The surface that this antibody Fv covered on the Imm3 family immunity protein from Paenibacillus macerans was mostly helical and largely polar. The heavy chain lay against an early helix and neighboring loops, the light chain reached the last helix, and both met a helix in the middle of the sequence.

Target sequence: MWYYDEMTNEVNRYYSSISSDSETKDAIAKVVLDRFKRDCRNTKSEKIVVYTTLAERLLNDSLTESIEYQNIKNTLKEFNVDEVGEQLSNDEKQKLQLRIRRVLNHLSDDTH

Starting heavy and light chains: VH: EVQLQQSGPELVKPGASVKVSCKASGYLFNVGKIYWVKQNHGESLEWIAYIKVANGKTFYNQKFQGKATVTLDKSSSTAFMHLNSLTSEDSAVYYCARQQNGFIFWGQGTLVTVSA VL: QAVVTQESALTTSPGETVTLTCRSSTGSVADEALANWVQEKPDHLFSGLIGVFLDRVPGVPARFSGSLTGDKAVLTITGAQTEDEAIYFCALQYKRHVVFGGGTKLTVL

The predicted pose of the binder on its target:
Amino acid sequence: MWYYDEMTNEVNRYYSSISSDSETKDAIAKVVLDRFKRDCRNTKSEKIVVYTTLAERLLNDSLTESIEYQNIKNTLKEFNVDEVGEQLSNDEKQKLQLRIRRVLNHLSDDTH
Amino acid sequence: EVQLQQSGPELVKPGASVKVSCKASGYLFNVGKIYWVKQNHGESLEWIAYIKVANGKTFYNQKFQGKATVTLDKSSSTAFMHLNSLTSEDSAVYYCARQQNGFIFWGQGTLVTVSA
Amino acid sequence: QAVVTQESALTTSPGETVTLTCRSSTGSVADEALANWVQEKPDHLFSGLIGVFLDRVPGVPARFSGSLTGDKAVLTITGAQTEDEAIYFCALQYKRHVVFGGGTKLTVL
Repeated sequence: MWYYDEMTNEVNRYYSSISSDSETKDAIAKVVLDRFKRDCRNTKSEKIVVYTTLAERLLNDSLTESIEYQNIKNTLKEFNVDEVGEQLSNDEKQKLQLRIRRVLNHLSDDTH
Repeated sequence: EVQLQQSGPELVKPGASVKVSCKASGYLFNVGKIYWVKQNHGESLEWIAYIKVANGKTFYNQKFQGKATVTLDKSSSTAFMHLNSLTSEDSAVYYCARQQNGFIFWGQGTLVTVSA
Repeated sequence: QAVVTQESALTTSPGETVTLTCRSSTGSVADEALANWVQEKPDHLFSGLIGVFLDRVPGVPARFSGSLTGDKAVLTITGAQTEDEAIYFCALQYKRHVVFGGGTKLTVL
């Protein structure tokens, strides 16, 4: 059972553990994605929350060169909030849209 | 637990240089950002620069361009800020702060006093 | 470059809800920057409160919350306590630079 805040917190906790222990920075995005693919039922709402949360952290840490990050960014760029229907509340949809817009505008980091 | 330990206070003459260190402990020093901040005598805060730990890329406040140089030594988990050509206007407390996973953790500050 | 504006001082009482605001001179905070909040206590003791993703730093009491409301960042203290008397800074992280607000001195009487 996935809740918006709990999903966001779980992604952040797992990202923190992997980024703290990993000698290979380039694998962080893949390892985190693989973890949540196995644990999720892959609903659109779960996928978008995981992607948004991971993109925020990767962007903030300047880990934006991986194919996984680029695929996440492209998915977020094409996302329409109507696709999740009633899986998220209106407040959660508004928060998610803001988070996606901020990722796409690169507000936390500058790209090369 | 994340801890940032800064080097001790500096008393220097005008025209001198100082190098402030900021040592990180309690985690792997491989991602995140290190910020440097000046606290003026009026208690206002000025951002000086930050350095991205993952790739070493730096960004400076234009006001401190040429005054400050920030660097990173991953092998010792230490960030450095070098201030050159010091004047009395550079007398302040200088902080490092680490941003990781969106959270910011502050060092204890380094007092720099420039006195003739 | 933006000027970041905060209330210079606020007074509240134990148990009251108080809000501190943080504005950018160049536009809406939500569109321009990532805001975070920092507490300064006596002898220049700085502690992060609210991170750039609006989460509480681990160990920060639940009465502290950060939000984006209208065009500004907001720190809310729900049920203020006497130990919350401090100076509160917001910092706005733009793409290539960071700007601190002037700080809000909160008095709890």

Residues are numbered sequentially along each chain rather than by an antibody scheme. Binder positions are marked heavy or light, and each variant was compared with the reference, the best design up to that point. All structures and outcomes here are predictions, with no measured affinities behind them.

## Variant 1: light Arg96Tyr

Light Arg96Tyr was predicted to impair binding. The arginine, in CDR-L3, had only grazed the target's Asp110, and with tyrosine the complex could not be modelled confidently. A positive charge may suit the target's acidic tail even without close contact.

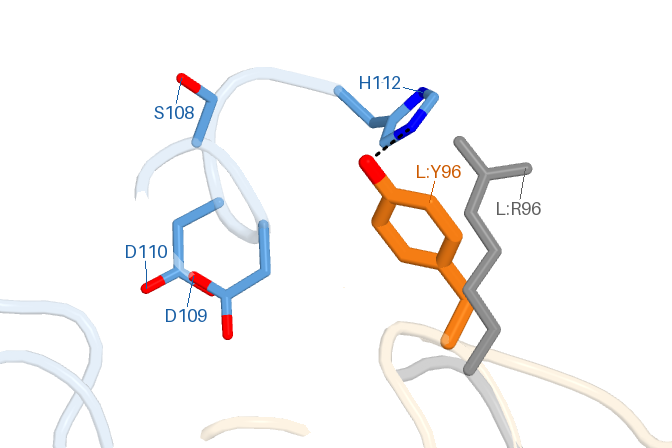
Light Arg96Tyr near the target's Asp109 and Asp110, with the old side chain in gray, the new one in orange and target residues in blue. Only one of the repeated predictions is pictured each time, with dashes for its possible hydrogen bonds; the text counts only contacts that most of the models share.

## Variant 2: heavy Ala54Asn

Heavy Ala54Asn was predicted to be beneficial and became the reference. In CDR-H2, the alanine's backbone had hydrogen-bonded to the target's Lys25, whereas asparagine lightly touched Lys25, Asp61, Ser62 and Leu63. Heavy Tyr50 and Lys52 gained contacts with the target's Asp110, while heavy Leu28 lost its packing on Asp21 and light Lys95 its bond to Asn105. The larger side chain may have filled the space better.

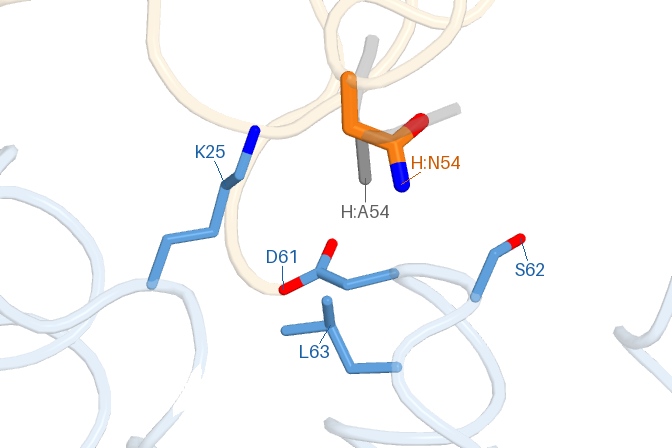
Heavy Ala54Asn with the target's Lys25, Asp61, Ser62 and Leu63.

## Variant 3: heavy Phe103Leu

The calculation strongly disfavored heavy Phe103Leu. This CDR-H3 phenylalanine had merely brushed the target's Asn12, yet leucine left no reliable binding arrangement. So slight a contact explains little, and the ring may instead have supported the loop or the pairing of the chains.

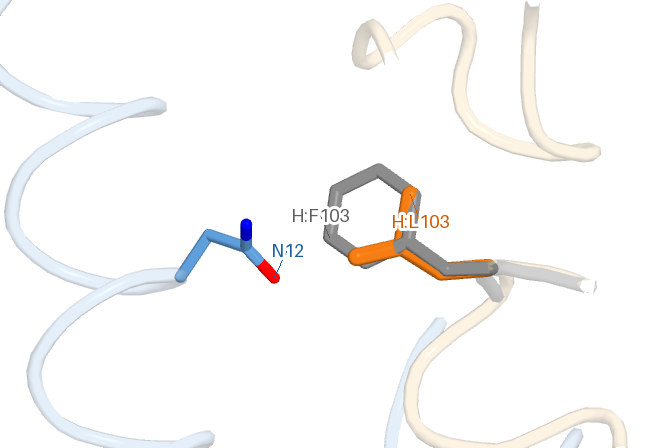
Heavy Phe103Leu laid onto the earlier design's pose, beside the target's Asn12.

## Variant 4: heavy Gly32His + light Phe53Gln

Heavy Gly32His + light Phe53Gln was predicted to be highly deleterious. The CDR-H1 glycine had sat at the edge of the target's Asp61, and the CDR-L2 phenylalanine had rested against Glu56, Arg57 and Asn60. The variant could not be placed with confidence. Crowding at the glycine or loss of the broad aromatic face could each have been responsible.

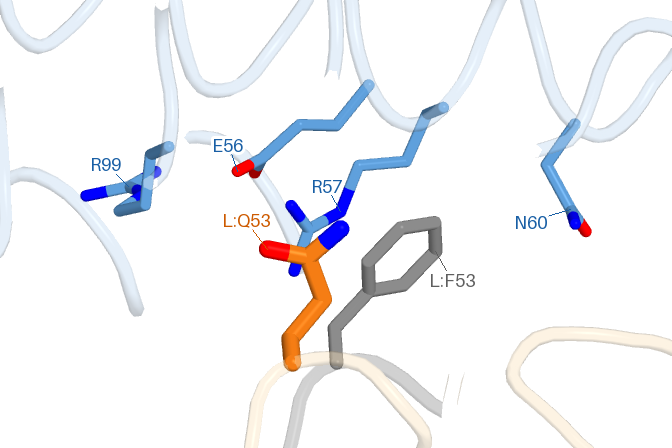
Light Phe53Gln laid onto the earlier design's pose, with the target's Glu56, Arg57 and Asn60.

## Variant 5: light Leu34Tyr

Light Leu34Tyr was predicted to be neutral, and the reference stayed. In CDR-L1, leucine had packed against the target's Ser108, while tyrosine reached Leu59, Arg102 and His106. Meanwhile, CDR-H2 packed more against the target's Ser62 and gave up contacts with Asp110. The broader packing brought no net gain.

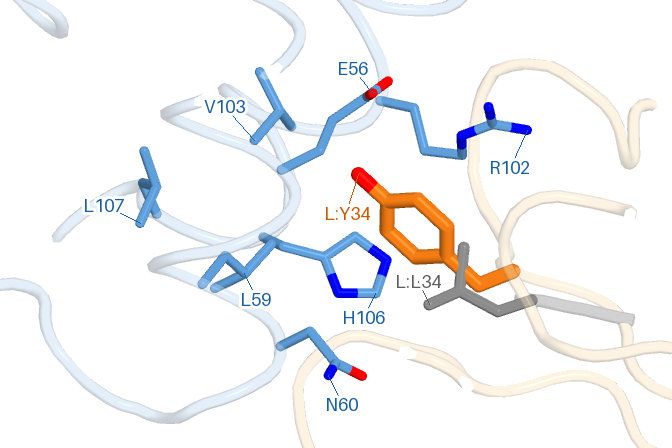
Light Leu34Tyr among the target's Leu59, Arg102, His106 and Leu107.

## Variant 6: light Val29Ile

With light Val29Ile, the design was predicted to bind more weakly. Both side chains made only glancing contact with the target's Arg102, but light Arg96 lost a hydrogen bond to the backbone of Asp110. The extra carbon may have disturbed the way CDR-L1 packed within the antibody.

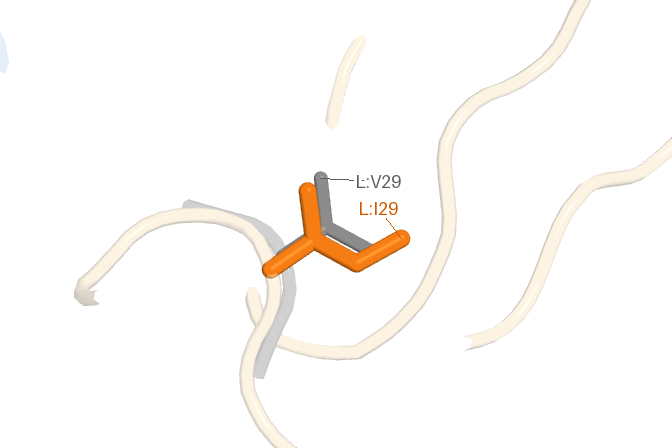
Light Val29Ile, with no target residue close enough to be drawn.

## Variant 7: light Ala33Tyr

Light Ala33Tyr was predicted to destabilize the complex severely. The backbone hydrogen bond from this CDR-L1 position to the target's Arg102 survived, and the ring added no packing. CDR-H2 gained contacts with the target's Ser62 and lost one with Asp110, which hardly explains so large a penalty. There may have been too little room for a bulky side chain.

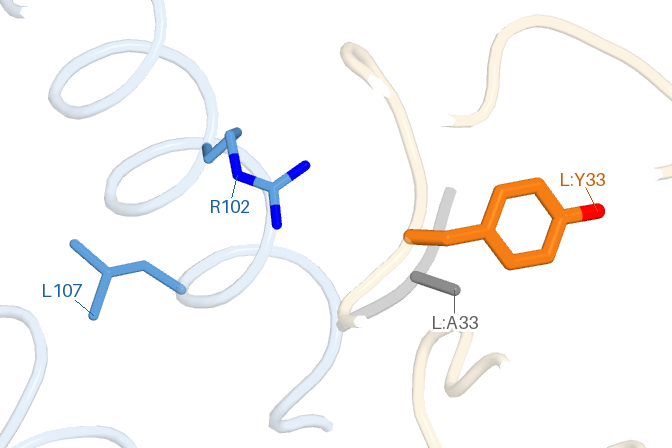
Light Ala33Tyr beside the target's Arg102 and Leu107.

## Variant 8: light Val29Thr

Light Val29Thr was predicted to bind far more weakly. Valine had scarcely reached the target's Arg102, and threonine yielded no trustworthy model of the complex. Threonine keeps valine's shape but swaps a methyl for a hydroxyl. Together with the isoleucine result, this suggested that CDR-L1 needed a nonpolar side chain of just valine's size.

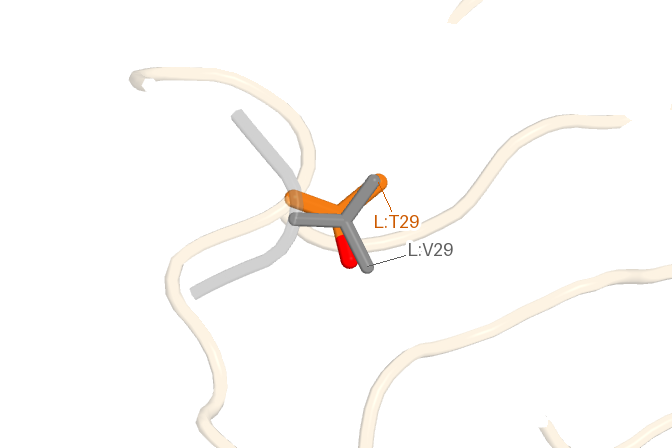
Light Val29Thr, with no target residue near enough to show.

## Variant 9: heavy Lys52Glu + light Leu34Tyr

The calculation favored heavy Lys52Glu + light Leu34Tyr, and both changes were carried forward. In CDR-H2, lysine had hydrogen-bonded to the target's Ser62 and formed a salt bridge with Asp110. Glutamate let go of Asp110 but kept the bond to Ser62 and packed against it. Light Tyr34 again traded the target's Ser108 for Leu59, Arg102 and His106.

Elsewhere, heavy Lys57 gained a salt bridge to the target's Glu65, and CDR-H3 gained contacts with Arg57 and Asn60 while losing packing on Ser16. Heavy Tyr50 and Phe59 left the target's Asp110. Because the tyrosine alone had been neutral, the gain pointed to heavy Lys52Glu, at least in this pairing.

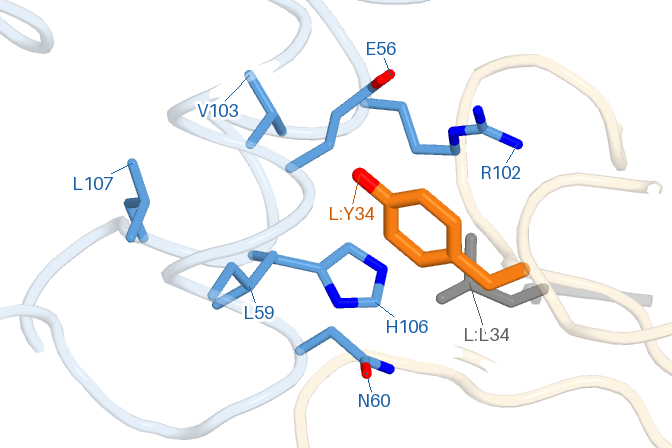
Light Leu34Tyr with the target's Leu59, Arg102 and His106.

## Variant 10: heavy Gly32Tyr + light Ala30Tyr

Heavy Gly32Tyr + light Ala30Tyr was predicted to impair binding greatly. The heavy tyrosine found no lasting partner where glycine had grazed the target's Asp61. The light tyrosine, in CDR-L1, turned faint contacts into packing on the target's Leu98 and a backbone hydrogen bond to Arg102. However, the heavy chain lost packing on Ser22 and Ser62 and its salt bridge to Glu65. Both variants that enlarged heavy Gly32 fared poorly, though neither isolated it.

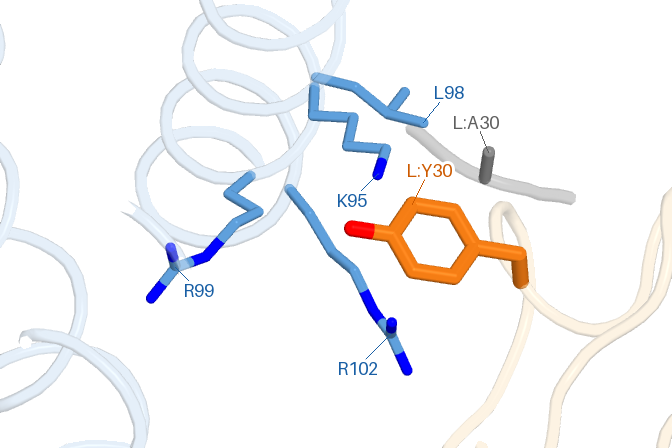
Light Ala30Tyr near the target's Leu98 and Arg102.

## Variant 11: light Tyr34Leu + light Arg96Asn

Light Tyr34Leu + light Arg96Asn was predicted to be deleterious. Leucine only skimmed the target's Asn60, Arg102 and His106, losing the ring's packing. Asparagine made no consistent contact where arginine had by now formed a salt bridge with the target's Asp110. The heavy chain also lost its bridge to Glu65, and heavy Asn101 switched its hydrogen bond from Ser19 to Ser16. Either change could have carried the cost.

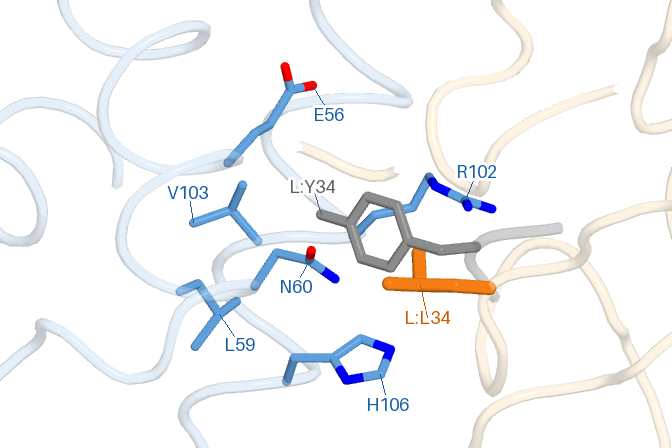
Light Tyr34Leu with the target's Leu59, Asn60, Arg102 and His106.

## Variant 12: light Tyr34Phe

Light Tyr34Phe was predicted to improve binding, making it the new reference. Phenylalanine packed against the same target residues as tyrosine, Leu59, Arg102 and His106, although CDR-H3 lost packing on Asn60 and a hydrogen bond to Asp61. Tyrosine's hydroxyl had shown no bonding partner, so removing it may have kept the ring's packing without the cost of burying a polar group.

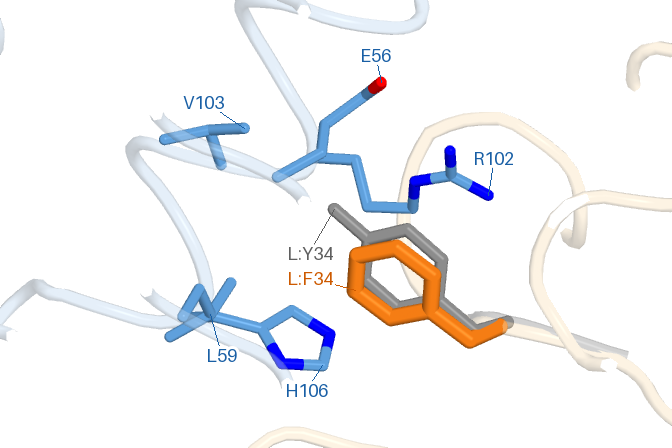
Light Tyr34Phe among the target's Leu59, Arg102 and His106.

## Variant 13: light Lys95Pro

The calculation disfavored light Lys95Pro. This CDR-L3 lysine had packed on the target's His106 and hydrogen-bonded to both the backbone and side chain of Ser108. Proline kept only the packing. It cannot donate hydrogen bonds, and their loss was the likely cause.

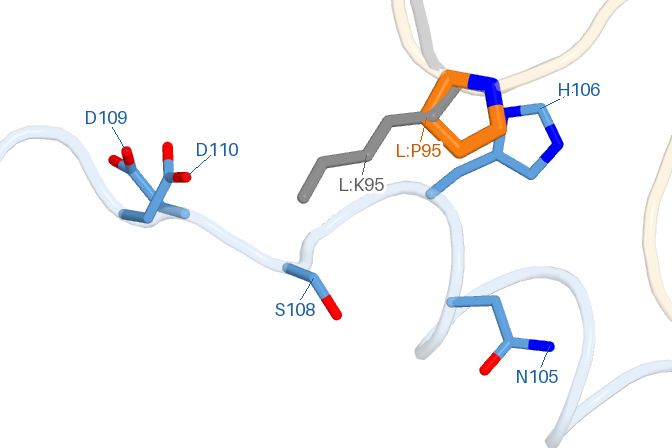
Light Lys95Pro beside the target's His106 and Ser108.

## Variant 14: light Tyr94Phe

Light Tyr94Phe made no appreciable difference to predicted binding and was not kept. Either ring in this CDR-L3 position just brushed the target's His106, so the hydroxyl seemed neither to help nor to hinder.

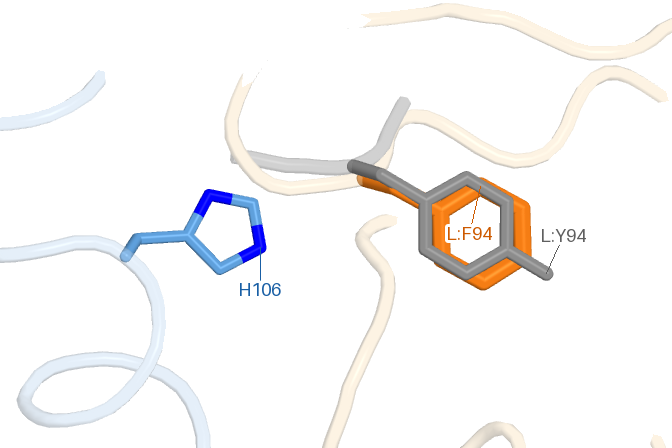
Light Tyr94Phe next to the target's His106.

## Variant 15: heavy Val31Ile

Heavy Val31Ile was predicted to be neutral and was set aside. In CDR-H1, valine had packed against the target's Lys25, Asp61 and Leu63. Isoleucine kept the first two, while heavy Leu28 lost touch with Asp21. The site apparently tolerated an extra carbon without rewarding it.

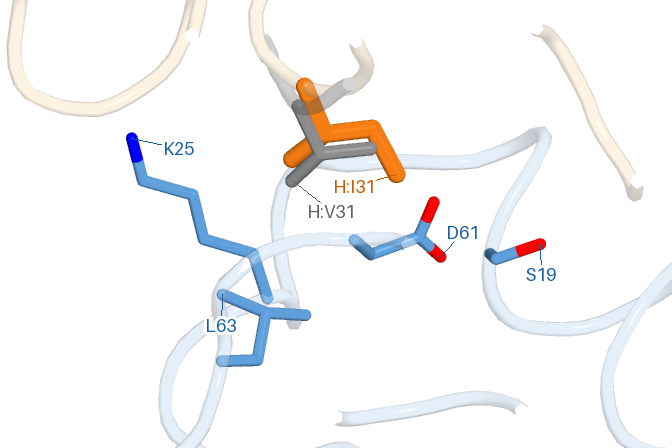
Heavy Val31Ile with the target's Lys25, Asp61 and Leu63.

## Variant 16: heavy Asn54Val

Predicted binding held level with heavy Asn54Val, so asparagine stayed. In this reference it packed on the target's Ser62 and hydrogen-bonded to its backbone. Valine gave up that bond but packed on both Lys25 and Ser62. The earlier gain over alanine may therefore have owed more to size than to polarity.

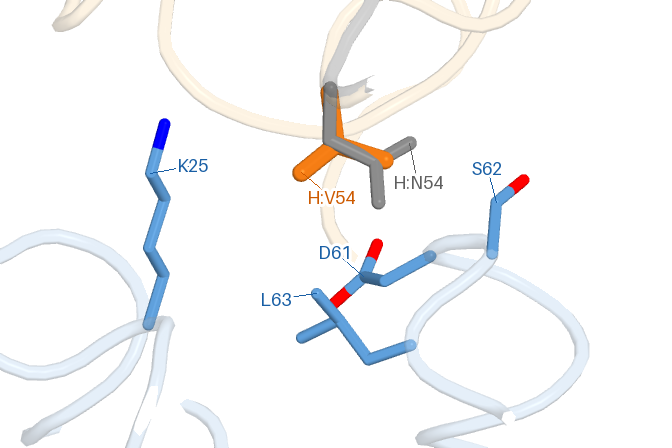
Heavy Asn54Val beside the target's Lys25 and Ser62.

## Variant 17: heavy Val31Ile + light Asp31Glu

The calculation neither favored nor disfavored heavy Val31Ile + light Asp31Glu, and the reference stood. Isoleucine kept the target's Lys25 and Leu63 but not Asp61, and heavy Leu28 again left Asp21. In CDR-L1, glutamate preserved aspartate's packing on the target's Leu98 and salt bridge with Arg101, though it no longer packed against that arginine. Either acid seemed able to serve.

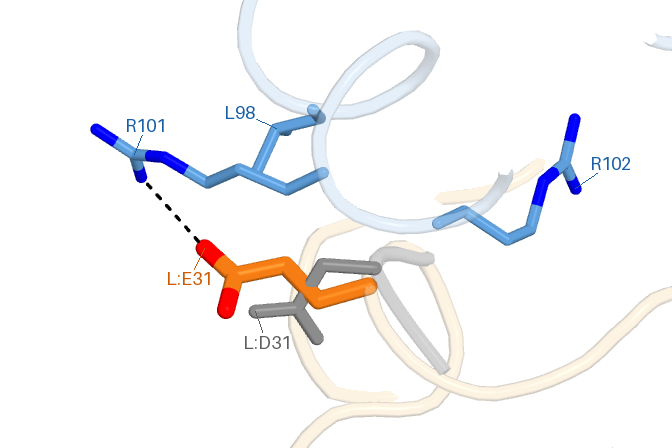
Light Asp31Glu with the target's Leu98, Arg101 and Arg102.

## Variant 18: heavy Glu52Gln

Heavy Glu52Gln left the predicted stability of the complex about the same and was not adopted. Like glutamate, glutamine packed against the target's Ser62 and hydrogen-bonded to it. Negative charge thus seemed unnecessary, and the earlier gain may have come from replacing lysine with a side chain better fitted to that serine.

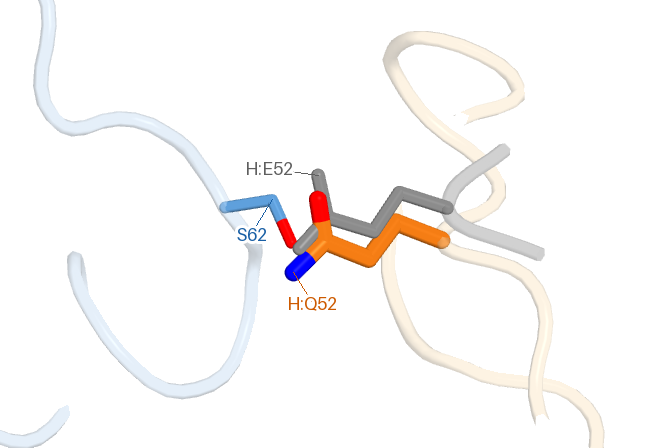
Heavy Glu52Gln beside the target's Ser62.

## What this target wants from a binder

The best design was variant 12, which differed from the start by heavy Lys52Glu + heavy Ala54Asn + light Leu34Phe. It was predicted to bind far more tightly than the starting Fv, with a confidently modelled interface.

Final heavy and light chains: VH: EVQLQQSGPELVKPGASVKVSCKASGYLFNVGKIYWVKQNHGESLEWIAYIEVNNGKTFYNQKFQGKATVTLDKSSSTAFMHLNSLTSEDSAVYYCARQQNGFIFWGQGTLVTVSA VL: QAVVTQESALTTSPGETVTLTCRSSTGSVADEAFANWVQEKPDHLFSGLIGVFLDRVPGVPARFSGSLTGDKAVLTITGAQTEDEAIYFCALQYKRHVVFGGGTKLTVL

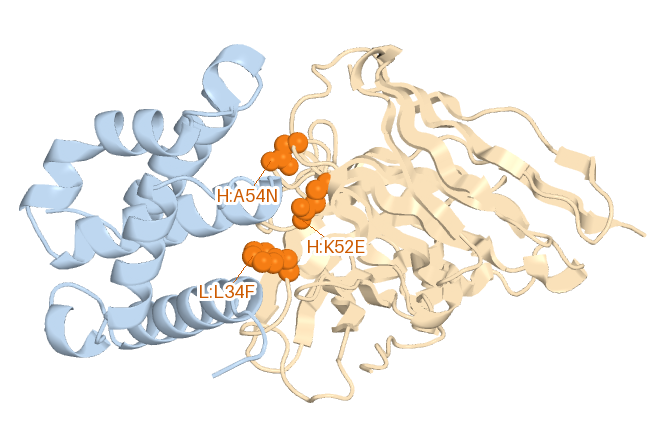
The whole final complex, with the target in pale blue, the binder in pale orange and side chains that differ from the start as orange spheres.

On the light chain, the predictions favored an aromatic ring without a hydroxyl at position 34, against the target's Leu59, Arg102 and His106. They also supported a hydrogen bond donor such as lysine at 95 for Ser108, and arginine at 96 near Asp110. Either acid at light 31 paired with the target's Arg101. Light Phe53 covered the target's Glu56, Arg57 and Asn60, though it was never changed alone.

On the heavy chain, the predictions favored glutamate or glutamine at 52 and a medium-sized residue such as asparagine or valine at 54, both facing the target's Ser62. Valine or isoleucine suited heavy 31 beside the target's Lys25. Heavy Gln99 and Asn101, which were never varied, hydrogen-bonded to the target's Asn60 and Ser19.

The predictions argued against bulk at light Ala33, proline at light 95 and, less certainly, large side chains at heavy Gly32. They also favored leaving light Val29 and heavy Phe103 alone, since even conservative changes there were costly despite almost no contact with the target.